Fitting a nanobody to a universal stress protein

On one helix of a bacterial universal stress protein sits an aspartate, with a glutamate about a turn away. Beside this acidic patch runs another helix, lined with arginines and small hydrophobic side chains. These helices make up most of the site for a 113-residue nanobody. All the structures and binding effects here come from computation, not experiment.

The target is: MYHRILVAVENSEADRAILAHVARLAKLTGAELLLVHVADGWAARHFDELKLRESEEMKADRAYLEELRRDLTSQGFTVEARLALGDPATELIKAAADQHADLIAMSTHGHRFISDVLHGATADRVRHLVKIPVLLLRAQ

The starting nanobody is: DVQLQASGGGSVQAGGSLRLSCVASQNIFSAVNIGWYRQVPGSQRERVALILGDYVFYAGSVEGRFTISRDNAKNSIYLQMNNLKPEDSAVYYCRALMRRVYWGQGTQVTVSS

The two are predicted to dock like this:
Amino acid sequence: MYHRILVAVENSEADRAILAHVARLAKLTGAELLLVHVADGWAARHFDELKLRESEEMKADRAYLEELRRDLTSQGFTVEARLALGDPATELIKAAADQHADLIAMSTHGHRFISDVLHGATADRVRHLVKIPVLLLRAQ
Amino acid sequence: DVQLQASGGGSVQAGGSLRLSCVASQNIFSAVNIGWYRQVPGSQRERVALILGDYVFYAGSVEGRFTISRDNAKNSIYLQMNNLKPEDSAVYYCRALMRRVYWGQGTQVTVSS
């Protein structure tokens, strides 16, 4: 069954449902967890090229990820967390390959707002480009 | 900002019970997780109970004796503490993880032998 699950986190309340679901799945399967948030934007896309310093937003993203990692580790899971920089779909696919994930779990949203359409586009790109299973969970 | 107000602490004899309450200034059922922590002076805060979606986690030292619950309509979480022991004496804090961590101010629980 699954051994290493990549969980795409949004650093928002949408994470509640996917984290609860994946925690149950990991408990049943014994899978390890890799939490990935992709920071996007001009600074994130050019971070290494321009040798930029971390923004306050990136620091907040790292702190949130670390809190999730600590919470899940204290509950008995084997968990790693990673902040990736760049295009969400590209970075999630890359992380899944690099870390040998056998499942990608992602949140999805409704279609009534432009931000929801952009989140769906990421899921569509990941789903079309990877050969491993993709679990999509509607955010509550 | 979310504000958390903890109450219900006090002094009890060993074997007794207390019920802690934590009221939030706004809706906390959207939080990624919510729970109770405790701290004895000179030590780190330790997790007592945590709710993540439908999943509830307890520290081993309190499992079977403590029960966390929530009332979403009242923006509240509770900790029912039964069969209290002197080692349960601590300041108890409620905590919510949203985009950042929010802590309550704490409520003192003292258990005498």
């Amino acid at each position: 069954m699954y051994h290493r699950i990549l969980v795409a986190v949004e650093n928002s309340e949408a994470d509640r449902a996917i984290l609860a679901h994946v925690a149950r799945l990991a408990k049943l399967t014994g899978a390890e967890l890799l939490l990935v948030h992709v920071a996007d934007g001009w600074a994130a896309r050019h971070f290494d090229e321009l040798k930029l310093r971390e923004s306050e937003e990136m620091k907040a993203d790292r702190a949130y990820l670390e809190e999730l990692r600590r919470d899940l580790t204290s509950q008995g899971f084997t968990v790693e967390a990673r902040l990736a920089l760049g295009d969400p779909a590209t970075e999630l696919i890359k992380a899944a390959a690099d870390q040998h994930a056998d499942l990608i779990a992602m949140s999805t949203h409704g279609h009534r707002f432009i931000s929801d359409v952009l989140h769906g586009a990421t899921a569509d790109r990941v789903r079309h480009l990877v050969k491993i299973p993709v679990l999509l969970l509607r955010a509550q | 900002d979310v504000q958390l107000q903890a109450s219900g602490g006090g002094s009890v004899q060993a074997g007794g019970s207390l019920r802690l309450s934590c009221v939030a200034s706004q809706n906390i059922f959207s939080a990624v997780n919510i729970g109770w922590y405790r701290q004895v002076p000179g030590s780190q805060r330790e997790r007592v109970a945590l709710i993540l979606g439908d999943y509830v986690f307890y520290a081993g030292s309190v499992e079977g004796r403590f029960t966390i619950s929530r009332d979403n309509a009242k923006n509240s979480i509770y900790l029912q503490m039964n069969n209290l022991k002197p080692e349960d004496s601590a300041v108890y804090y409620c905590r919510a993880l949203m985009r950042r961590v929010y802590w309550g101010q704490g409520t003192q629980v003292t258990v005498s032998s």

Numbering is sequential along each chain, with no antibody scheme. Mutations are always in the nanobody, and each design is compared with its parent, the best design up to that point.

How does predicted affinity change with G53L? The CDR2 glycine only grazes the target's R16 and A20. Predicted affinity falls sharply. No reliable complex emerges, so there are no new contacts to explain why. Glycine permits backbone shapes that leucine resists, and the loop may struggle to adjust in this parent.

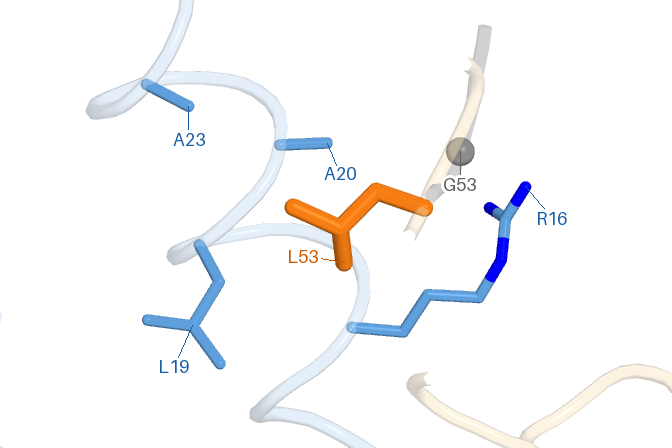
G53L near the target's R16, L19, A20 and A23, with the old side chain in gray, the new one in orange and target residues in blue. In every panel, a dashed line is a polar contact in that particular model; a bond that most other predictions lack is treated as absent in the text.

What happens to binding with R95K? This CDR3 arginine forms salt bridges with the acidic patch, the target's E67 and D71. Predicted binding stays about the same, and the parent is kept. Lysine preserves the bridges and also rests against E67, which suggests that a positive charge on a long, flexible side chain is what counts.

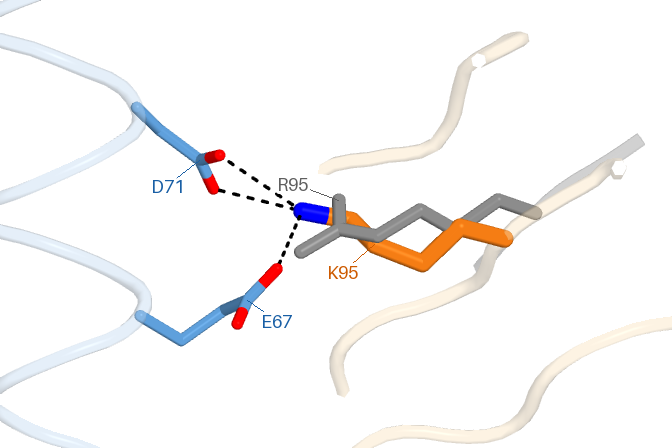
R95K beside the target's E67 and D71.

Is L50Y harmful or helpful? The leucine, in CDR2, lies against the target's D71. Harmful, according to the prediction. Tyrosine touches D71 and reaches the target's Q75 too, but the nanobody's Y55 loses contact with the target's A23. The larger ring may gain its reach by unsettling the rest of the loop.

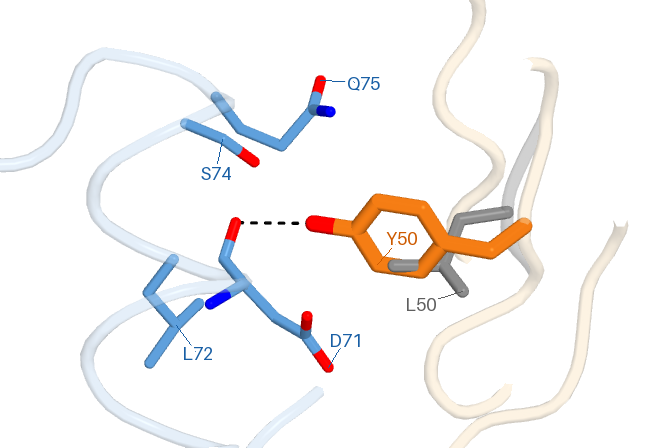
L50Y with the target's D71, L72, S74 and Q75.

What does R95Y do to predicted affinity? Again the arginine being replaced is the one paired with the target's E67 and D71. Predicted affinity drops steeply, and the nanobody has no dependable placement. Tyrosine can donate a hydrogen bond, but that is probably a poor substitute for a positive charge between carboxylates.

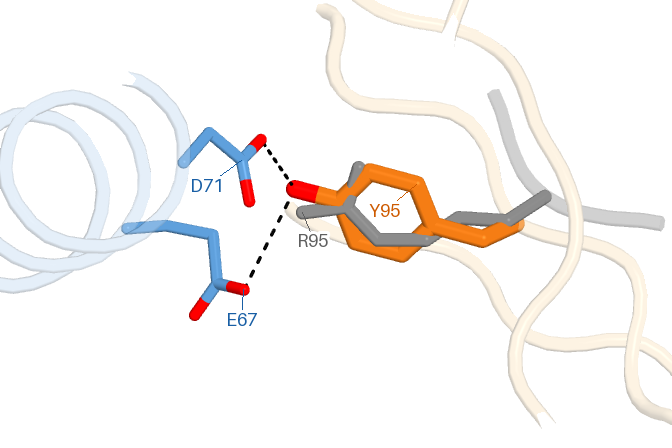
R95Y near the target's E67 and D71.

And what happens with R95F, which swaps the same salt-bridging arginine for phenylalanine? Predicted binding decreases greatly, again without a trustworthy complex. Both aromatic rings fare badly where lysine holds level, so charge is the likely requirement, though ring shape could also contribute.

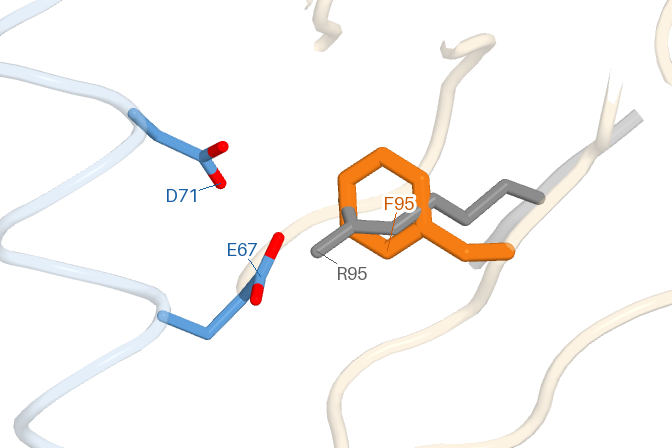
R95F near the target's E67 and D71.

Does L52I hurt or help? This CDR2 leucine nestles against the target's L19 and A20. It is predicted to hurt badly, leaving no credible bound structure to inspect. Isoleucine has the same size and similar hydrophobicity, but it branches closer to the backbone, and that shape may not suit the loop.

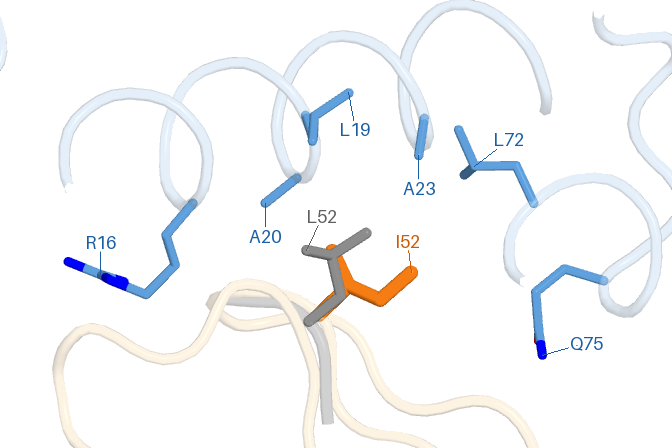
L52I among the target's R16, L19, A20, A23, L72 and Q75.

How does predicted affinity respond to D54G? The CDR2 aspartate makes a salt bridge with the target's R24. Predicted affinity falls a long way, and no convincing binding arrangement appears. Glycine removes the charge and loosens the backbone, and either could weaken the hold on this arginine-bearing helix.

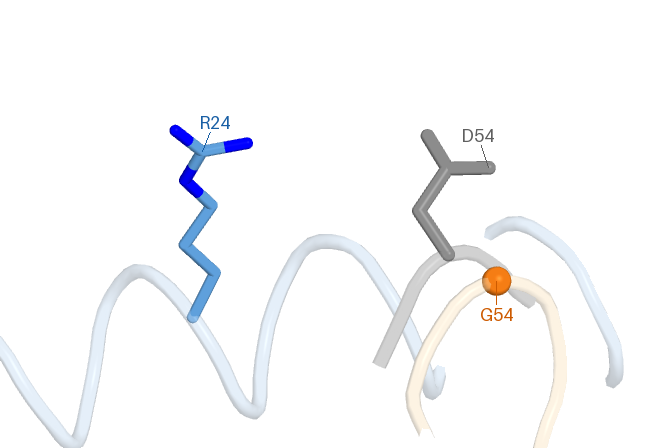
D54G opposite the target's R24.

What happens to binding with G53L/Y55W/R99G? In CDR2, G53 brushes the target's R16 and A20, while Y55 lies on its A23 and R24. In CDR3, R99 forms a salt bridge with the target's D61. Predicted binding increases greatly, and this design becomes the parent.

L53 now covers the target's R16, L19 and A20 and makes a backbone hydrogen bond to R16. W55 keeps the tyrosine's contacts and extends to the target's K27 and F77, while G99 gives up the salt bridge and only skims the target's N11, S12 and Y64. Other residues shift too. The nanobody's A31 gains a backbone hydrogen bond to R16, and its V32 leaves the target's Y64 for D15 and R16. Its L52 leaves L19, and its R47 loses a hydrogen bond to the backbone of the target's S74.

The nanobody seems to have reseated itself, with larger hydrophobic side chains covering the helix's alanines and the nonpolar stems of its basic residues. No single mutation can take the credit, but G53L, so damaging alone in the predictions, evidently depends on its company.

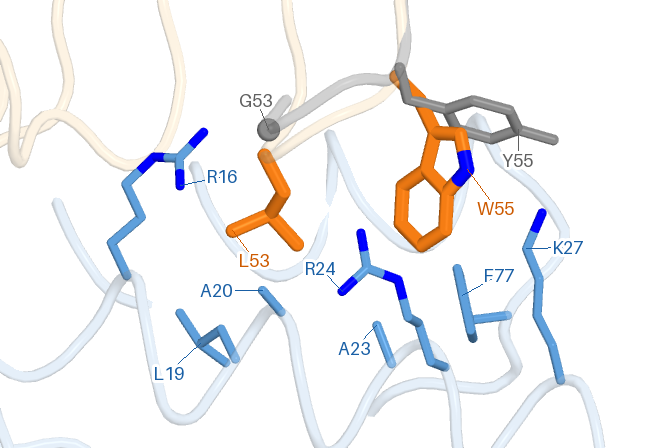
Y55W and G53L with the target's R16, L19, A20, A23, R24, K27 and F77, the old nanobody laid onto the new placement.

Is S30E/A31W/V32L harmful or helpful? All are in CDR1, where S30 touches the target's E13, A31 hydrogen-bonds through its backbone to R16, and V32 sits against D15, R16, L19 and L68. Harmful, the calculation suggests. E30 hardly reaches E13 or R16, W31 keeps the backbone bond without adding to it, and L32 trades L68 for Y64. The nanobody's M98 picks up contact with E13. Placing a glutamate near the target's E13 may be unfavorable, as may the added bulk, but these effects cannot be separated.

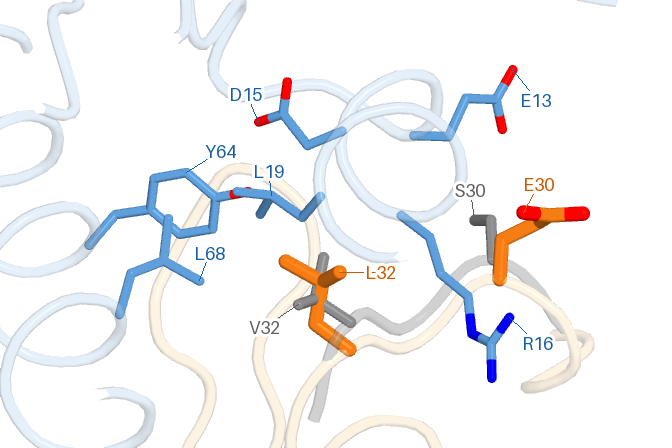
V32L and S30E with the target's E13, D15, R16, L19, Y64 and L68.

How does predicted affinity change with S30T/V32I/R95V? Here the serine on the target's E13 and the valine against its D15, R16, L19 and L68 change along with the arginine that bridges E67 and D71. Predicted affinity falls sharply. T30 makes only glancing contact, I32 keeps the valine's contacts and adds Y64, and V95 has no lasting contact with the target. The nanobody's Y37 gains a hydrogen bond to E67 as its V101 loses touch with that residue. The missing charge fits the earlier results at position 95, although the CDR1 mutations may share the blame.

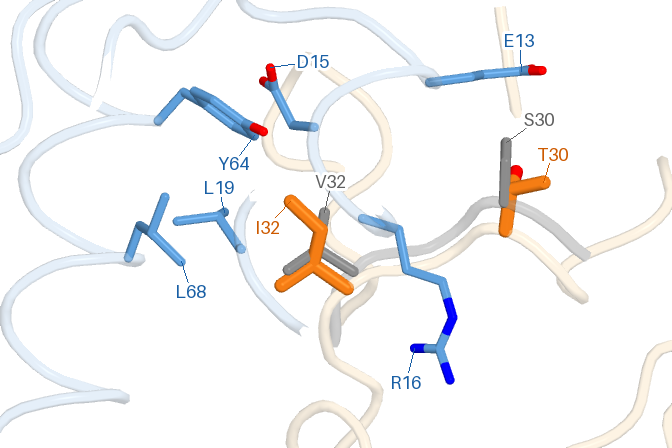
V32I and S30T with the target's E13, D15, R16, L19, Y64 and L68.

What happens to binding with F57M? This CDR2 phenylalanine leans on the target's Q75. Predicted binding increases, and the mutation is carried into the new parent. Methionine touches both S74 and Q75 on the target, and the nanobody's W55 now reaches Q75 as well. A flexible side chain may follow the end of the helix better than a rigid ring, leaving room for the tryptophan.

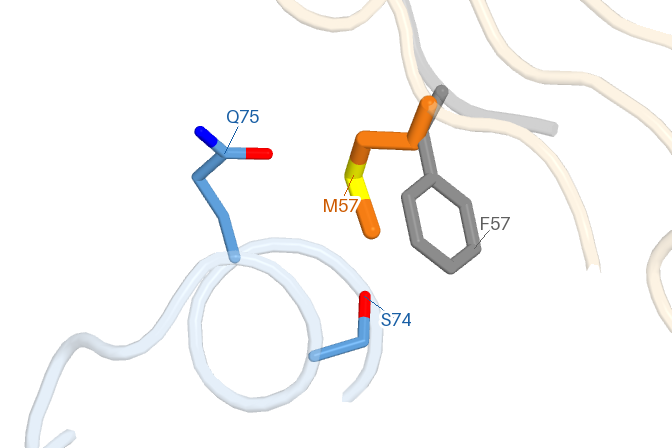
F57M against the target's S74 and Q75.

Does D54N/L97H/R100V hurt or help? In this parent, D54 forms salt bridges with the target's R16 and R24. In CDR3, L97 rests on the target's Y64, E67 and L68, and R100 lightly brushes A60 and Y64. The combination is predicted to hurt a great deal, and no reliable complex forms. Asparagine removes a charge, as glycine did at this position, while histidine brings a polar ring to a largely nonpolar contact. Both are plausible causes, and R100V cannot be ruled out.

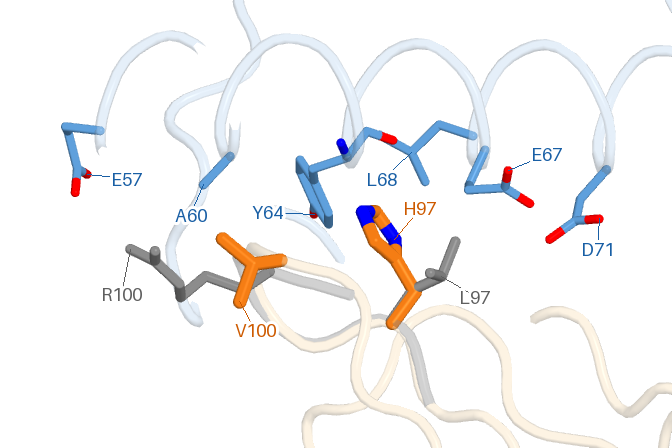
L97H and R100V with the target's E57, A60, Y64, E67, L68 and D71, the variant laid onto the parent's placement.

What does G99L do to predicted affinity? The CDR3 glycine makes only faint contact with the target's N11, S12 and Y64. Predicted affinity drops steeply. Leucine presses against those same residues, and the nanobody's W55 regains contact with the target's R24. But its V32 loses D15 and R16, and its L50 loses D71. In this arrangement, filling the space at position 99 seems to lever the nanobody away from more useful contacts.

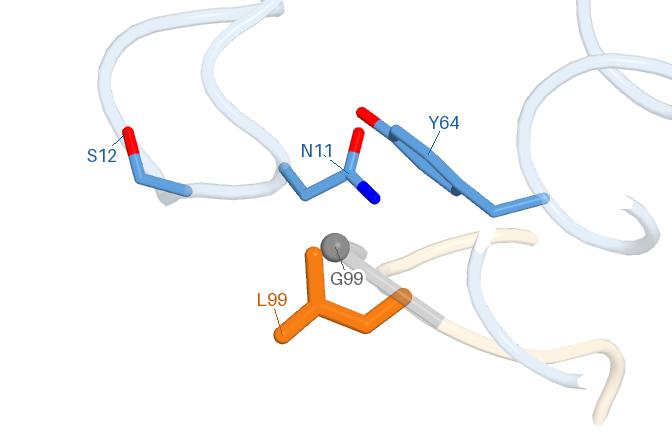
G99L beside the target's N11, S12 and Y64.

What happens to binding with W55P? The tryptophan spreads across the target's A23, K27, Q75 and F77. Predicted binding decreases greatly. Proline manages only a light touch on Q75. The nanobody's L53 loses its backbone hydrogen bond to the target's R16, D54 loses its salt bridge to R16, and the nanobody's framework R70 ends up near that same positive charge. Proline probably both removes a broad packing surface and distorts CDR2.

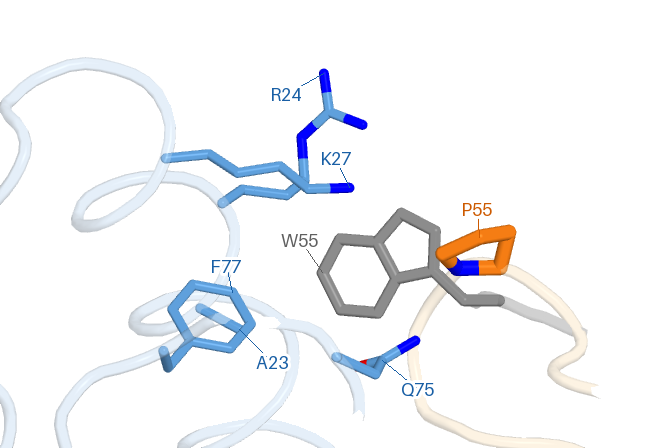
W55P with the target's A23, R24, K27, Q75 and F77.

Is N33S harmful or helpful? This CDR1 asparagine hydrogen-bonds to the target's D71. Helpful, by the prediction, and the design becomes the parent. Serine makes a hydrogen bond to the same aspartate, so the contacts do not explain the gain. A smaller donor may simply fit more easily.

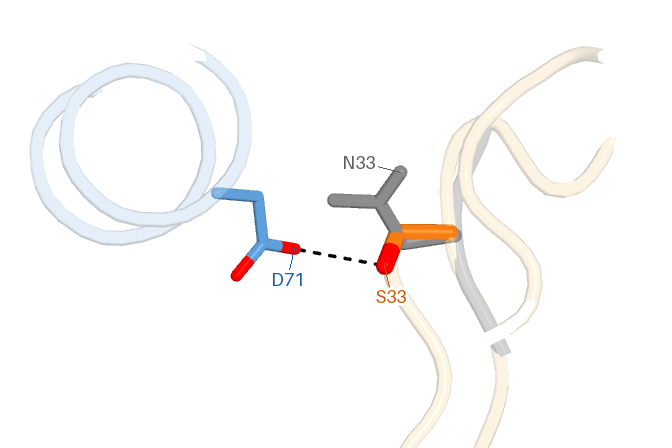
N33S beside the target's D71.

How does predicted affinity change with S33T/L50W/R100V? S33 hydrogen-bonds to the target's D71, L50 lies against it, and R100 grazes the target's A60 and Y64. Predicted affinity falls sharply. T33 keeps the hydrogen bond and also presses on D71, but W50 leaves D71 and scarcely touches the target's S74, and V100 only skims Y64. The nanobody's M57 loses S74, and its V101 loses the target's A63. Crowding near D71 would fit the earlier result with L50Y, though no mutation is isolated here.

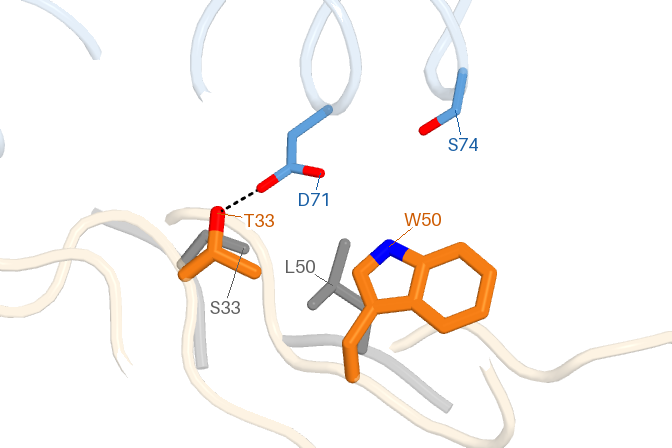
S33T and L50W with the target's D71 and S74.

The best design overall carries N33S/G53L/Y55W/F57M/R99G. Its interface is modelled with confidence, and it is predicted to bind far better than the starting nanobody.

Its sequence is: DVQLQASGGGSVQAGGSLRLSCVASQNIFSAVSIGWYRQVPGSQRERVALILLDWVMYAGSVEGRFTISRDNAKNSIYLQMNNLKPEDSAVYYCRALMGRVYWGQGTQVTVSS

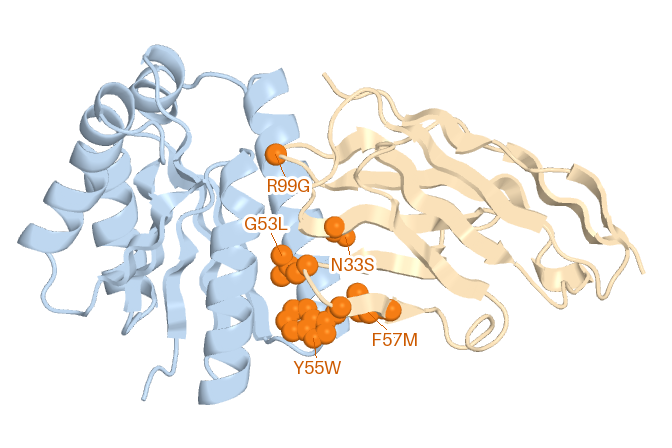
The final complex, with the target in pale blue, the nanobody in pale orange and the side chains that differ from the start as orange spheres.

So what does this target want? At its acidic patch, E67 and D71, the predictions favor arginine or lysine at nanobody position 95. Around D71 they favor a small hydrogen-bond donor, serine, at 33 and leucine at 50, with the framework's R47 adding a salt bridge. Opposite the target's R16 and R24, they favor aspartate at 54.

Hydrophobic packing supplies much of the rest. The favored set is leucine at 53 on the target's L19 and A20, tryptophan at 55 spanning A23, K27, Q75 and F77, and glycine at 99, best treated as a package. Methionine at 57 suits the target's S74 and Q75. The nanobody's V32, L52 and L97 remain in place, with L52 finally resting on the target's D71, L72 and Q75.

The predictions argue against removing the charge at 54 or 95, aromatic rings at 50, isoleucine at 52, proline at 55 and leucine at 99. Enlarging positions 30 to 32 together is also disfavored. Throughout, they favor side chains that add contact without displacing the contacts already there.